Target, the carrier domain of the highly reducing polyketide synthase sorA from Penicillium rubens: DAVRVVGTAIAEMLAEMFLVPIEDVDLGQSPSQQGVDSLVAVEVRNMLFSQAGAEVSIFNIMQSPSLTQLAIDVVDRS

Starting design, a 74-residue minibinder: DEEILDKFVDALEIVANSDRSAEDLEEAYDDLKEFIDKVISDDSDLDEEYISFLYKVLDDIKSKIDKLKELESQ

Co-folded model of the target and the binder:
Amino acid sequence: DAVRVVGTAIAEMLAEMFLVPIEDVDLGQSPSQQGVDSLVAVEVRNMLFSQAGAEVSIFNIMQSPSLTQLAIDVVDRS
Amino acid sequence: DEEILDKFVDALEIVANSDRSAEDLEEAYDDLKEFIDKVISDDSDLDEEYISFLYKVLDDIKSKIDKLKELESQ
């Protein structure tokens, strides 16, 4: 489904940015718990806009309770 | 609130560009800090969670500045 596709894309991006295997990215944890600070969130926001057309603010990215919830928000805003 | 966020996004995009010097980033940090302090002082209705977020952004910028200064000193 769309949420799973978007969630996987976010996880792949974070894995690449942090140089870790995708298995280390937990969709059930928040972005901030996994190392997403405001500077990383800029790149996440830019990717979400360029690839999904979703306008998700840096505040919403950093305050999201989980990567799954972020994916839901992206689908809702795309 | 939207004007505040726009200024933050612009500043964050500048800081995320890794070719900036620590001196340039310090100037941006000082400008943002002054702006945040004024907004919080002038608007008592701001959500504490949002205030926390604004200061977190400043901390992230300061951390990058400190890293750049360390590298430049080597």

The site on the target was mostly helical. It offered the hydrophobic side chains of Leu39, Val42, Ile58, Phe59 and Met62, along with polar Ser38, Glu43, Arg45, Asn46 and Gln63, and the loop residues Asp37 and Ser57. The binder faced it with helices 1 and 3.

All structures and binding outcomes here were computed, not measured. Each variant was made from, and compared with, the best design so far, called the template. Residues belong to the binder unless assigned to the target.

## Variant 1: Positions 12 and 60

L12M replaced a leucine resting against target Val42 and Ile58. D60Y replaced an aspartate that hydrogen-bonded to target Ser38 and its backbone, close to the like-charged target Asp37. The pair was predicted to weaken binding. No reliable binding arrangement emerged, so neither change could be singled out.

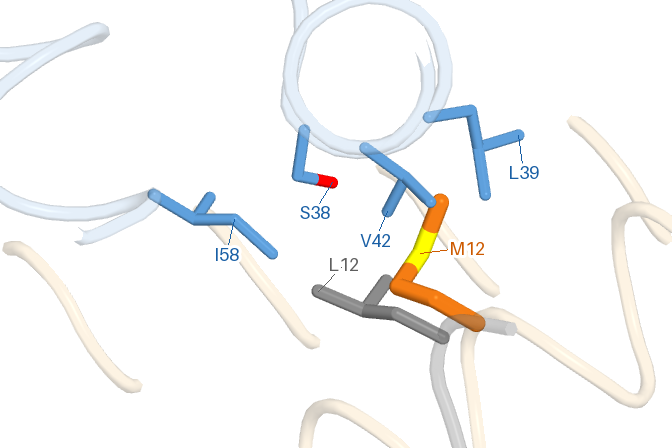
L12M, laid onto the template's pose near target Leu39, Val42 and Ile58, with the old side chain gray, the new one orange and the target blue. Throughout, dashed lines are the polar contacts of just the one model drawn; the description keeps to bonds found in a majority of the models.

## Variant 2: Both facing helices

This variant combined L12F, A16I, E49S and F53E. Besides Leu12, it altered Ala16, which grazed target Leu39; Glu49, against target Phe59 and Gln63; and Phe53, against target Ile58, Phe59 and Met62. By the model, it was less likely to bind. Its placement was uncertain, and swapping an aromatic ring for a charge on a hydrophobic patch was one plausible cost.

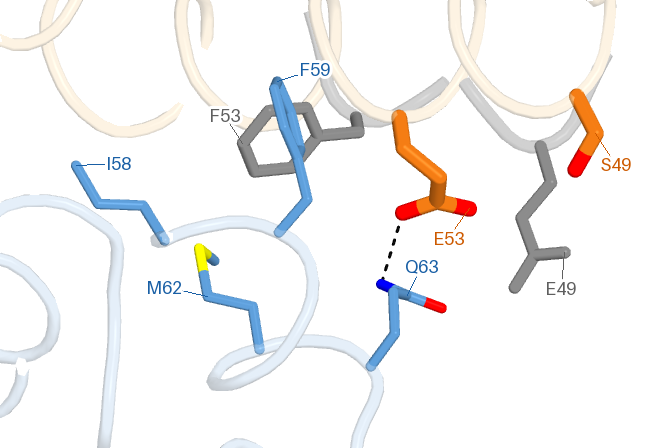
F53E and E49S near target Ile58, Phe59, Met62 and Gln63.

## Variant 3: Along helix 3

K56Y changed a lysine that only brushed target Asp37 and Met62, while D60N turned the hydrogen-bonding aspartate into an amide. Predicted binding weakened, and the complex could not be modelled reliably. Removing the negative charge beside target Asp37 might have seemed helpful, but any benefit was not apparent in this pairing.

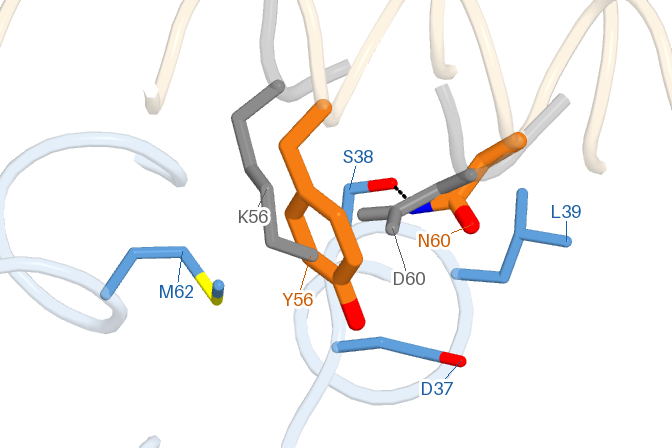
D60N and K56Y near target Asp37, Ser38 and Met62.

## Variant 4: Methionines and charges

L12M, E49M, F53R and K64E altered three contact residues already described, plus Lys64, which lay against target Leu39. The model rated this variant less likely to bind and found no dependable position for it. Arginine may have suited the hydrophobic surface under Phe53 poorly, though its effect was not isolated.

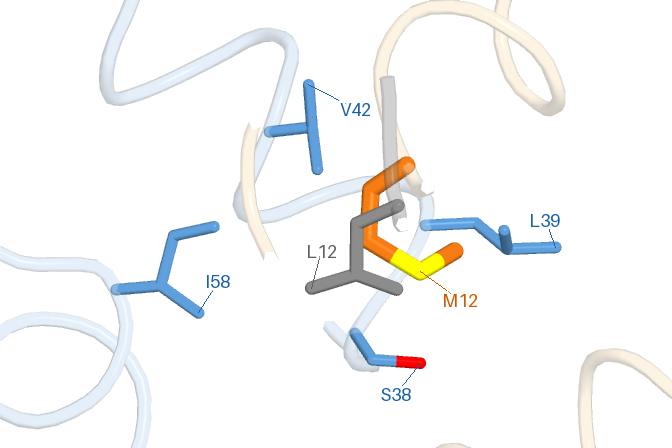
L12M near target Ser38, Leu39, Val42 and Ile58.

## Variant 5: Position 9

V9T exchanged a methyl group for a hydroxyl on a valine that had only slight contact with target Arg45 and Ile58. It was predicted to strengthen binding, and the variant became the template.

Thr9 settled against target Arg45. Elsewhere, Leu5 gained contact with target Ile58 and Phe59, and Leu12 with target Leu39. A small polar residue probably suited the arginine's surroundings and let helix 1 seat more closely.

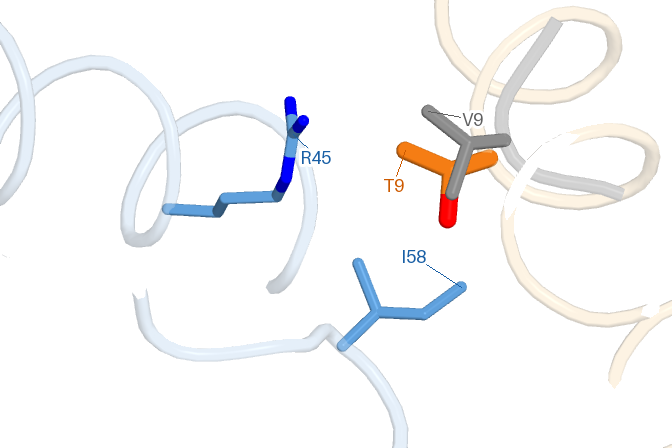
V9T beside target Arg45 and Ile58.

## Variant 6: Position 12

L12E put a carboxylate in place of the leucine, which now lay against target Ser38, Leu39 and Val42. This single change made the design far less likely to bind, by the model, and left it without a credible docking position. Burying a charge against two hydrophobic side chains is costly, which probably explained the loss.

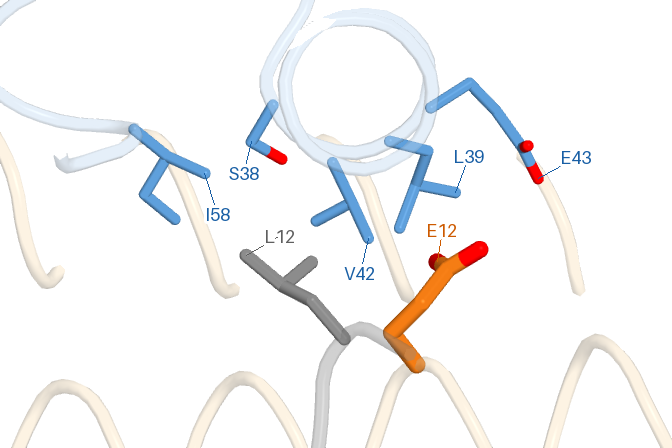
L12E near target Ser38, Leu39, Val42 and Glu43.

## Variant 7: Positions 12, 13, 53 and 56

L12A and E13D shortened Leu12 and Glu13, the latter touching target Val42 and hydrogen-bonding to target Asn46. F53Y added a hydroxyl to the ring on the hydrophobic patch, and K56M replaced a marginal contact. Together they were predicted to weaken binding greatly. No trustworthy complex emerged; the shorter side chains may have failed to reach their partners.

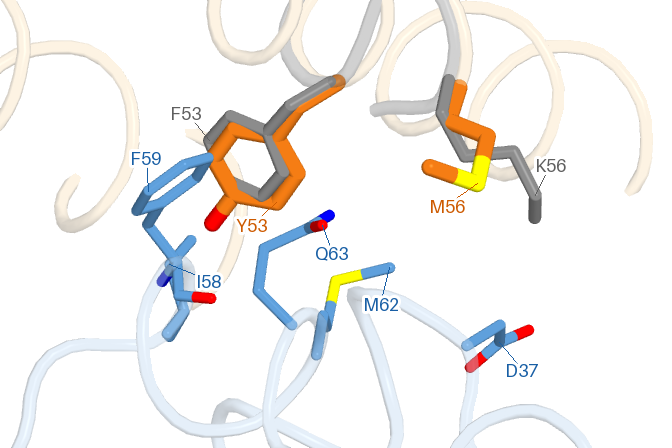
F53Y and K56M, laid onto the template's pose near target Asp37, Ile58, Phe59 and Met62.

## Variant 8: Positions 5, 15, 17 and 53

The changes were L5F, V15Q, N17H and F53N. Leu5 had touched target Ser57, Ile58 and Phe59, Val15 had touched target Leu39, and Asn17 had no lasting partner. The model judged binding far less likely and could not place the variant with confidence. Two hydrophobic contacts, Val15 and Phe53, had become polar amides, a possible cause.

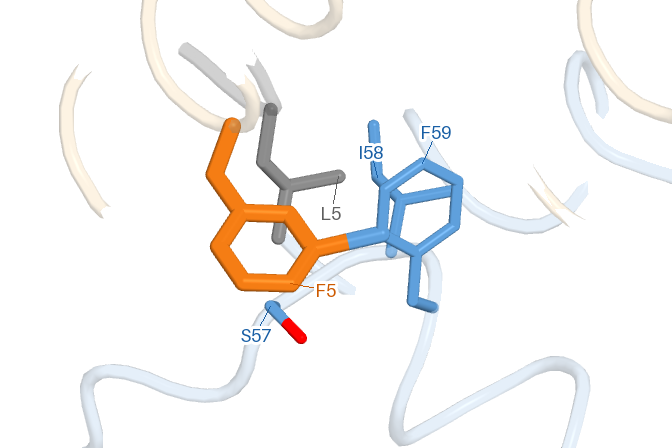
L5F near target Ser57, Ile58 and Phe59.

## Variant 9: Position 5

L5V shortened the leucine lying across target Ser57, Ile58 and Phe59. Predicted binding was about unchanged, and the template kept Leu5. Valine retained only the contact with target Phe59, suggesting that a smaller aliphatic side chain was enough here.

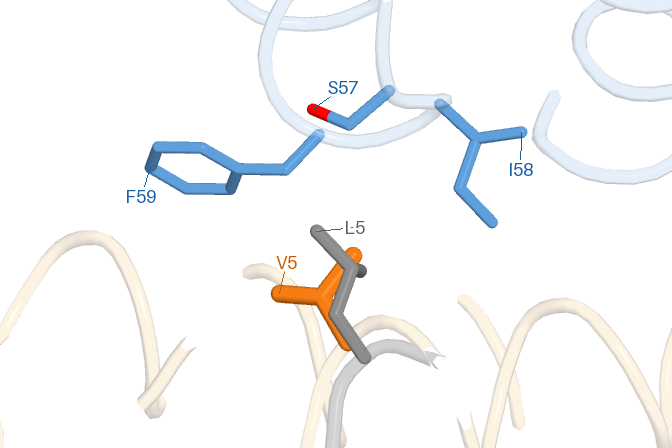
L5V beside target Ser57, Ile58 and Phe59.

## Variant 10: Helix 2

L25I and K33E changed two residues with no persistent contact with the target. The variant was more likely to bind, by the model, and both changes entered the template. Neither new residue engaged the target, so the contacts did not explain the gain. An effect on the binder's own fold or charge was possible.

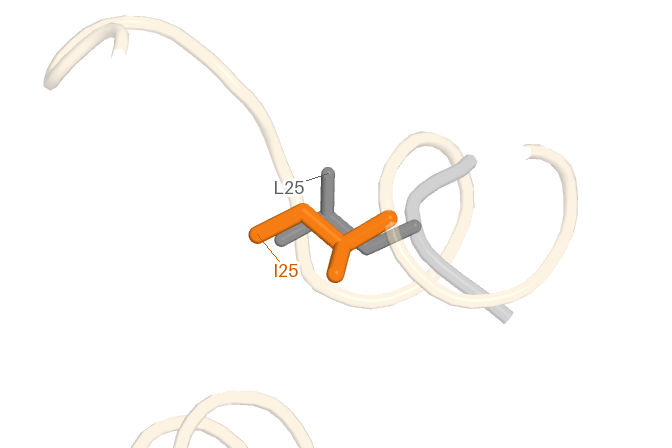
L25I, with no target residue close enough to be drawn.

## Variant 11: Positions 5, 13, 57 and 60

L5A trimmed the contact with target Ile58 and Phe59, and E13W replaced a glutamate now salt-bridged to target Arg45. V57S and D60K altered two residues touching target Ser38. A large weakening of binding was predicted, with no settled arrangement. Lysine could in principle have paired with target Asp37, but that possibility did not offset so many altered contacts.

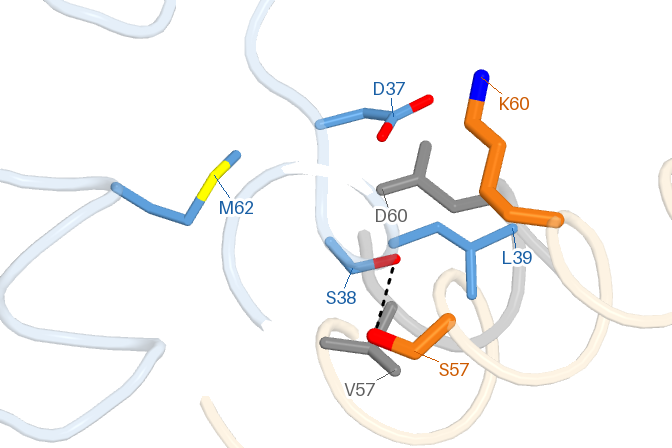
D60K and V57S near target Asp37, Ser38 and Leu39.

## Variant 12: An aromatic at position 5

L5Y put tyrosine where leucine met target Ile58 and Phe59. By the model, binding became less likely. Tyr5 touched target Ser57 and hydrogen-bonded to the backbone of target Ile58, but Thr9 lost target Arg45 and Val57 lost target Ser38. The larger ring probably shifted the binder, so that one new hydrogen bond came at the expense of packing elsewhere.

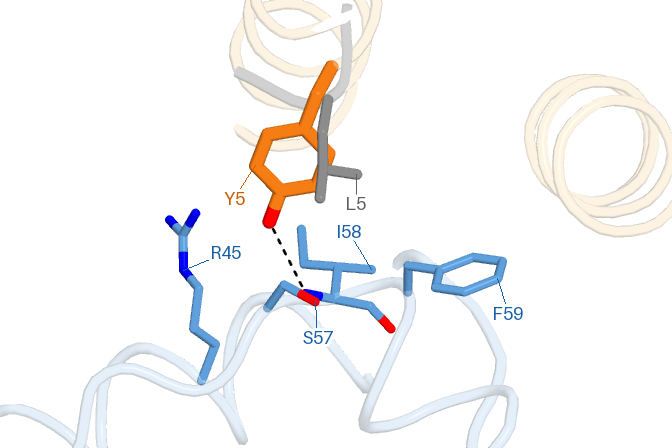
L5Y near target Arg45, Ser57, Ile58 and Phe59.

## Variant 13: Positions 5, 12, 15 and 49

L5A, L12I and V15T reshaped three hydrophobic contacts on helix 1, while E49G removed a side chain that now just skimmed target Phe59 and Gln63. The combination was predicted to weaken binding sharply. The binder's position was unresolved; poorer packing and a helix-destabilizing glycine could both have contributed.

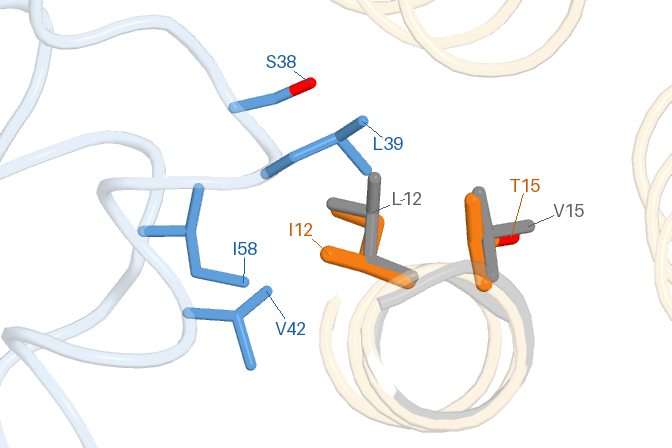
L12I and V15T near target Ser38, Leu39 and Val42.

## Variant 14: Positions 13, 16, 57 and 64

E13N, A16V, V57W and K64M came together. Glu13 had paired with target Arg45, Ala16 had lightly touched target Leu39, Val42 and Glu43, and Val57 and Lys64 had met target Ser38 and Leu39, respectively. This variant was far less likely to bind, by the model, and had no convincing placement. The missing salt bridge and the bulk of tryptophan were both candidate causes.

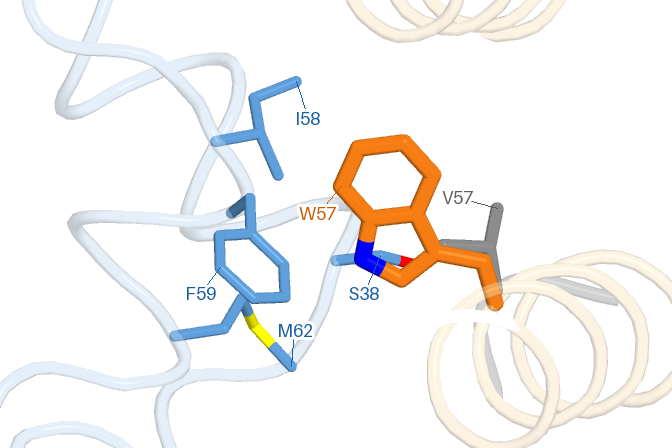
V57W near target Ser38, Ile58, Phe59 and Met62.

## Variant 15: Positions 12, 13, 49 and 60

L12P, E13S, E49Y and D60G replaced the leucine on target Leu39 and Val42, the salt-bridging glutamate, a fringe contact and the aspartate bonded to target Ser38. Binding was predicted to be much weaker, and no reliable complex was found. Proline and glycine inside helices may have disturbed the fold as well as the contacts.

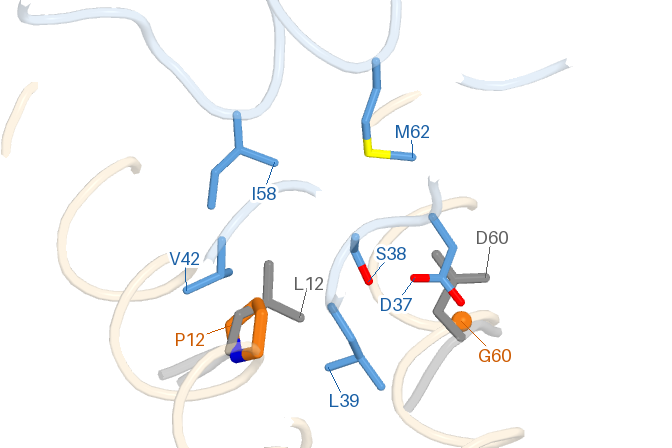
L12P and D60G near target Asp37, Ser38, Leu39 and Val42.

## Variant 16: Position 27

E27D shortened an acidic side chain on helix 2 that made no regular contact with the target. The model found binding about as likely as before, and the change was not kept. Asp27 also stayed clear of the target and preserved the charge, consistent with a neutral result.

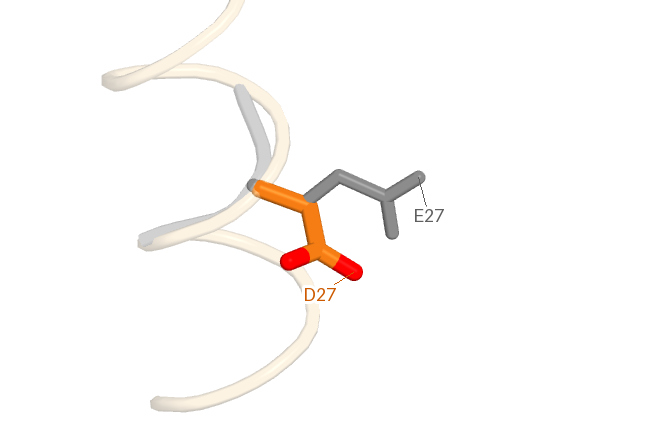
E27D, with no target residue near enough to be shown.

## Variant 17: Helices 1 and 2

A16L enlarged the alanine at the edge of target Leu39, Val42 and Glu43. It came with E3P, A28I and V39A, all at positions without lasting target contact. The set was predicted to strengthen binding greatly, and all four changes were carried forward.

Leu16 nestled against target Val42 and Glu43, Glu13 gained a hydrogen bond to target Asn46, and the other three new residues stayed out of the interface. Leucine plausibly filled space that alanine had left open, but it was never tested alone. Isoleucine and valine at this position had appeared only alongside changes to other contacts, so they offered no clean comparison.

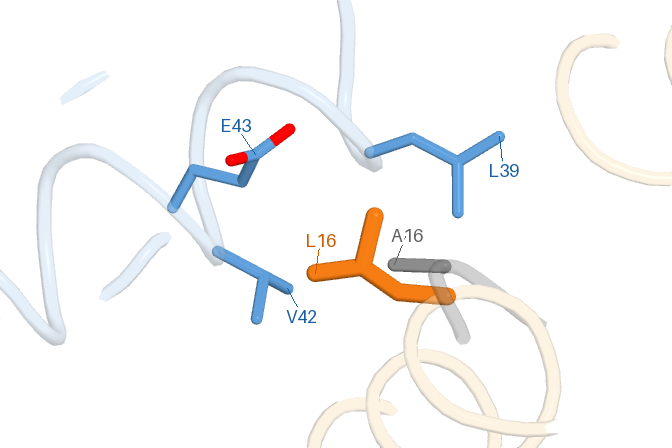
A16L beside target Leu39, Val42 and Glu43.

## Variant 18: An aromatic at position 12

L12F exchanged the leucine against target Ser38, Leu39 and Val42 for a larger hydrophobic residue. The model made the variant far less likely to bind and gave it no dependable orientation. Together with L12E, this suggested that the spot required a particular size and shape as well as hydrophobicity.

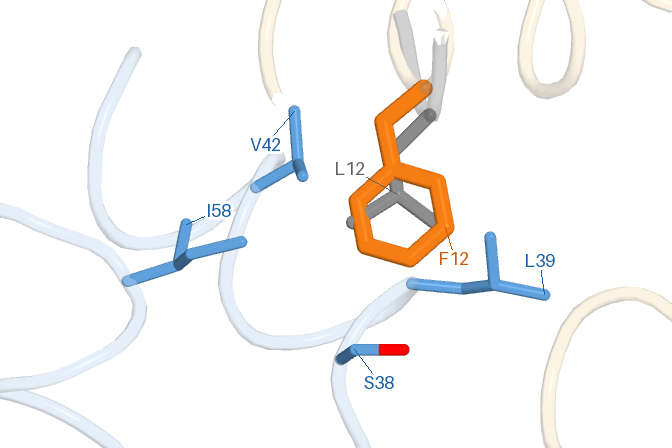
L12F near target Ser38, Leu39, Val42 and Ile58.

## Variant 19: Position 61

I61V removed one carbon from a helix 3 residue that did not consistently touch the target. It left predicted binding essentially the same, and the template kept Ile61. Val61 likewise made no lasting contact, so the interface probably had little reason to change.

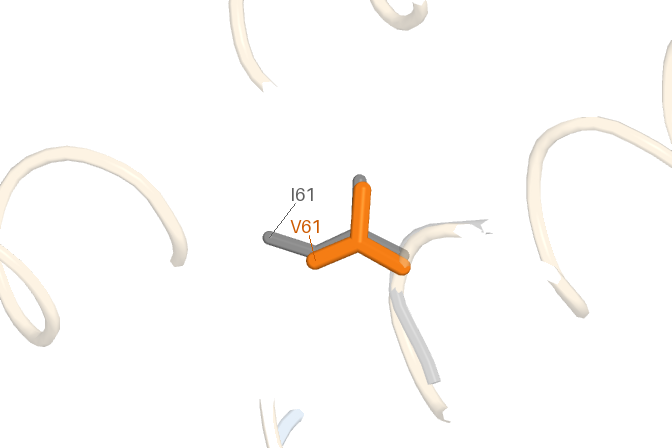
I61V, with no target residue within drawing range.

## What the predictions favored

The best design overall was variant 17: DEPILDKFTDALEIVLNSDRSAEDIEEIYDDLEEFIDKAISDDSDLDEEYISFLYKVLDDIKSKIDKLKELESQ

It carried E3P, V9T, A16L, L25I, A28I, K33E and V39A. By the model, it was far more likely to bind than the starting design, and its interface was predicted with confidence.

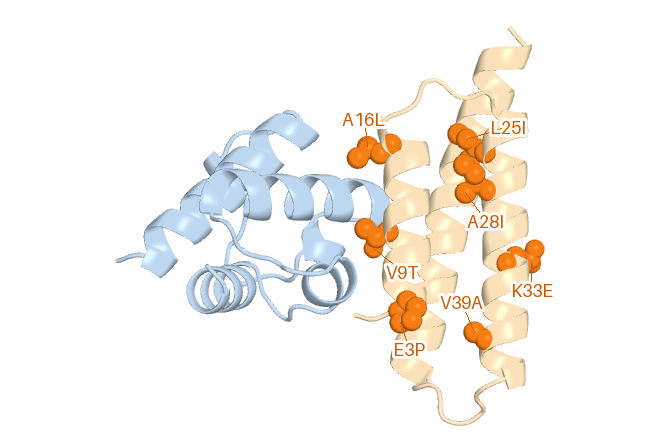
The final complex, with the target pale blue, the binder pale orange and the side chains that differ from the start as orange spheres.

The predictions favored aliphatic side chains on helix 1 over target Leu39 and Val42: leucine at 12, valine at 15 and leucine at 16. Position 12 had the clearest requirement, since every variant that replaced its leucine fared worse. Position 5 accepted leucine or valine against target Phe59. Beside target Arg45, threonine was preferred to valine at 9, and Glu13 supplied a salt bridge, along with a hydrogen bond to target Asn46.

On helix 3, the favored design kept aromatic Phe53 on target Ile58, Phe59 and Met62, with Tyr50 on target Phe59 and Glu49 against target Gln63. Small Val57 and hydrogen-bonding Asp60 met target Ser38, despite the nearby like charge of target Asp37. None of these was changed alone, so their individual requirements remained less certain.

The predictions argued against an acidic or aromatic residue at 12, tyrosine at 5, and replacing several established contacts at once. They favored keeping those contacts while building up marginal ones, as at positions 9 and 16.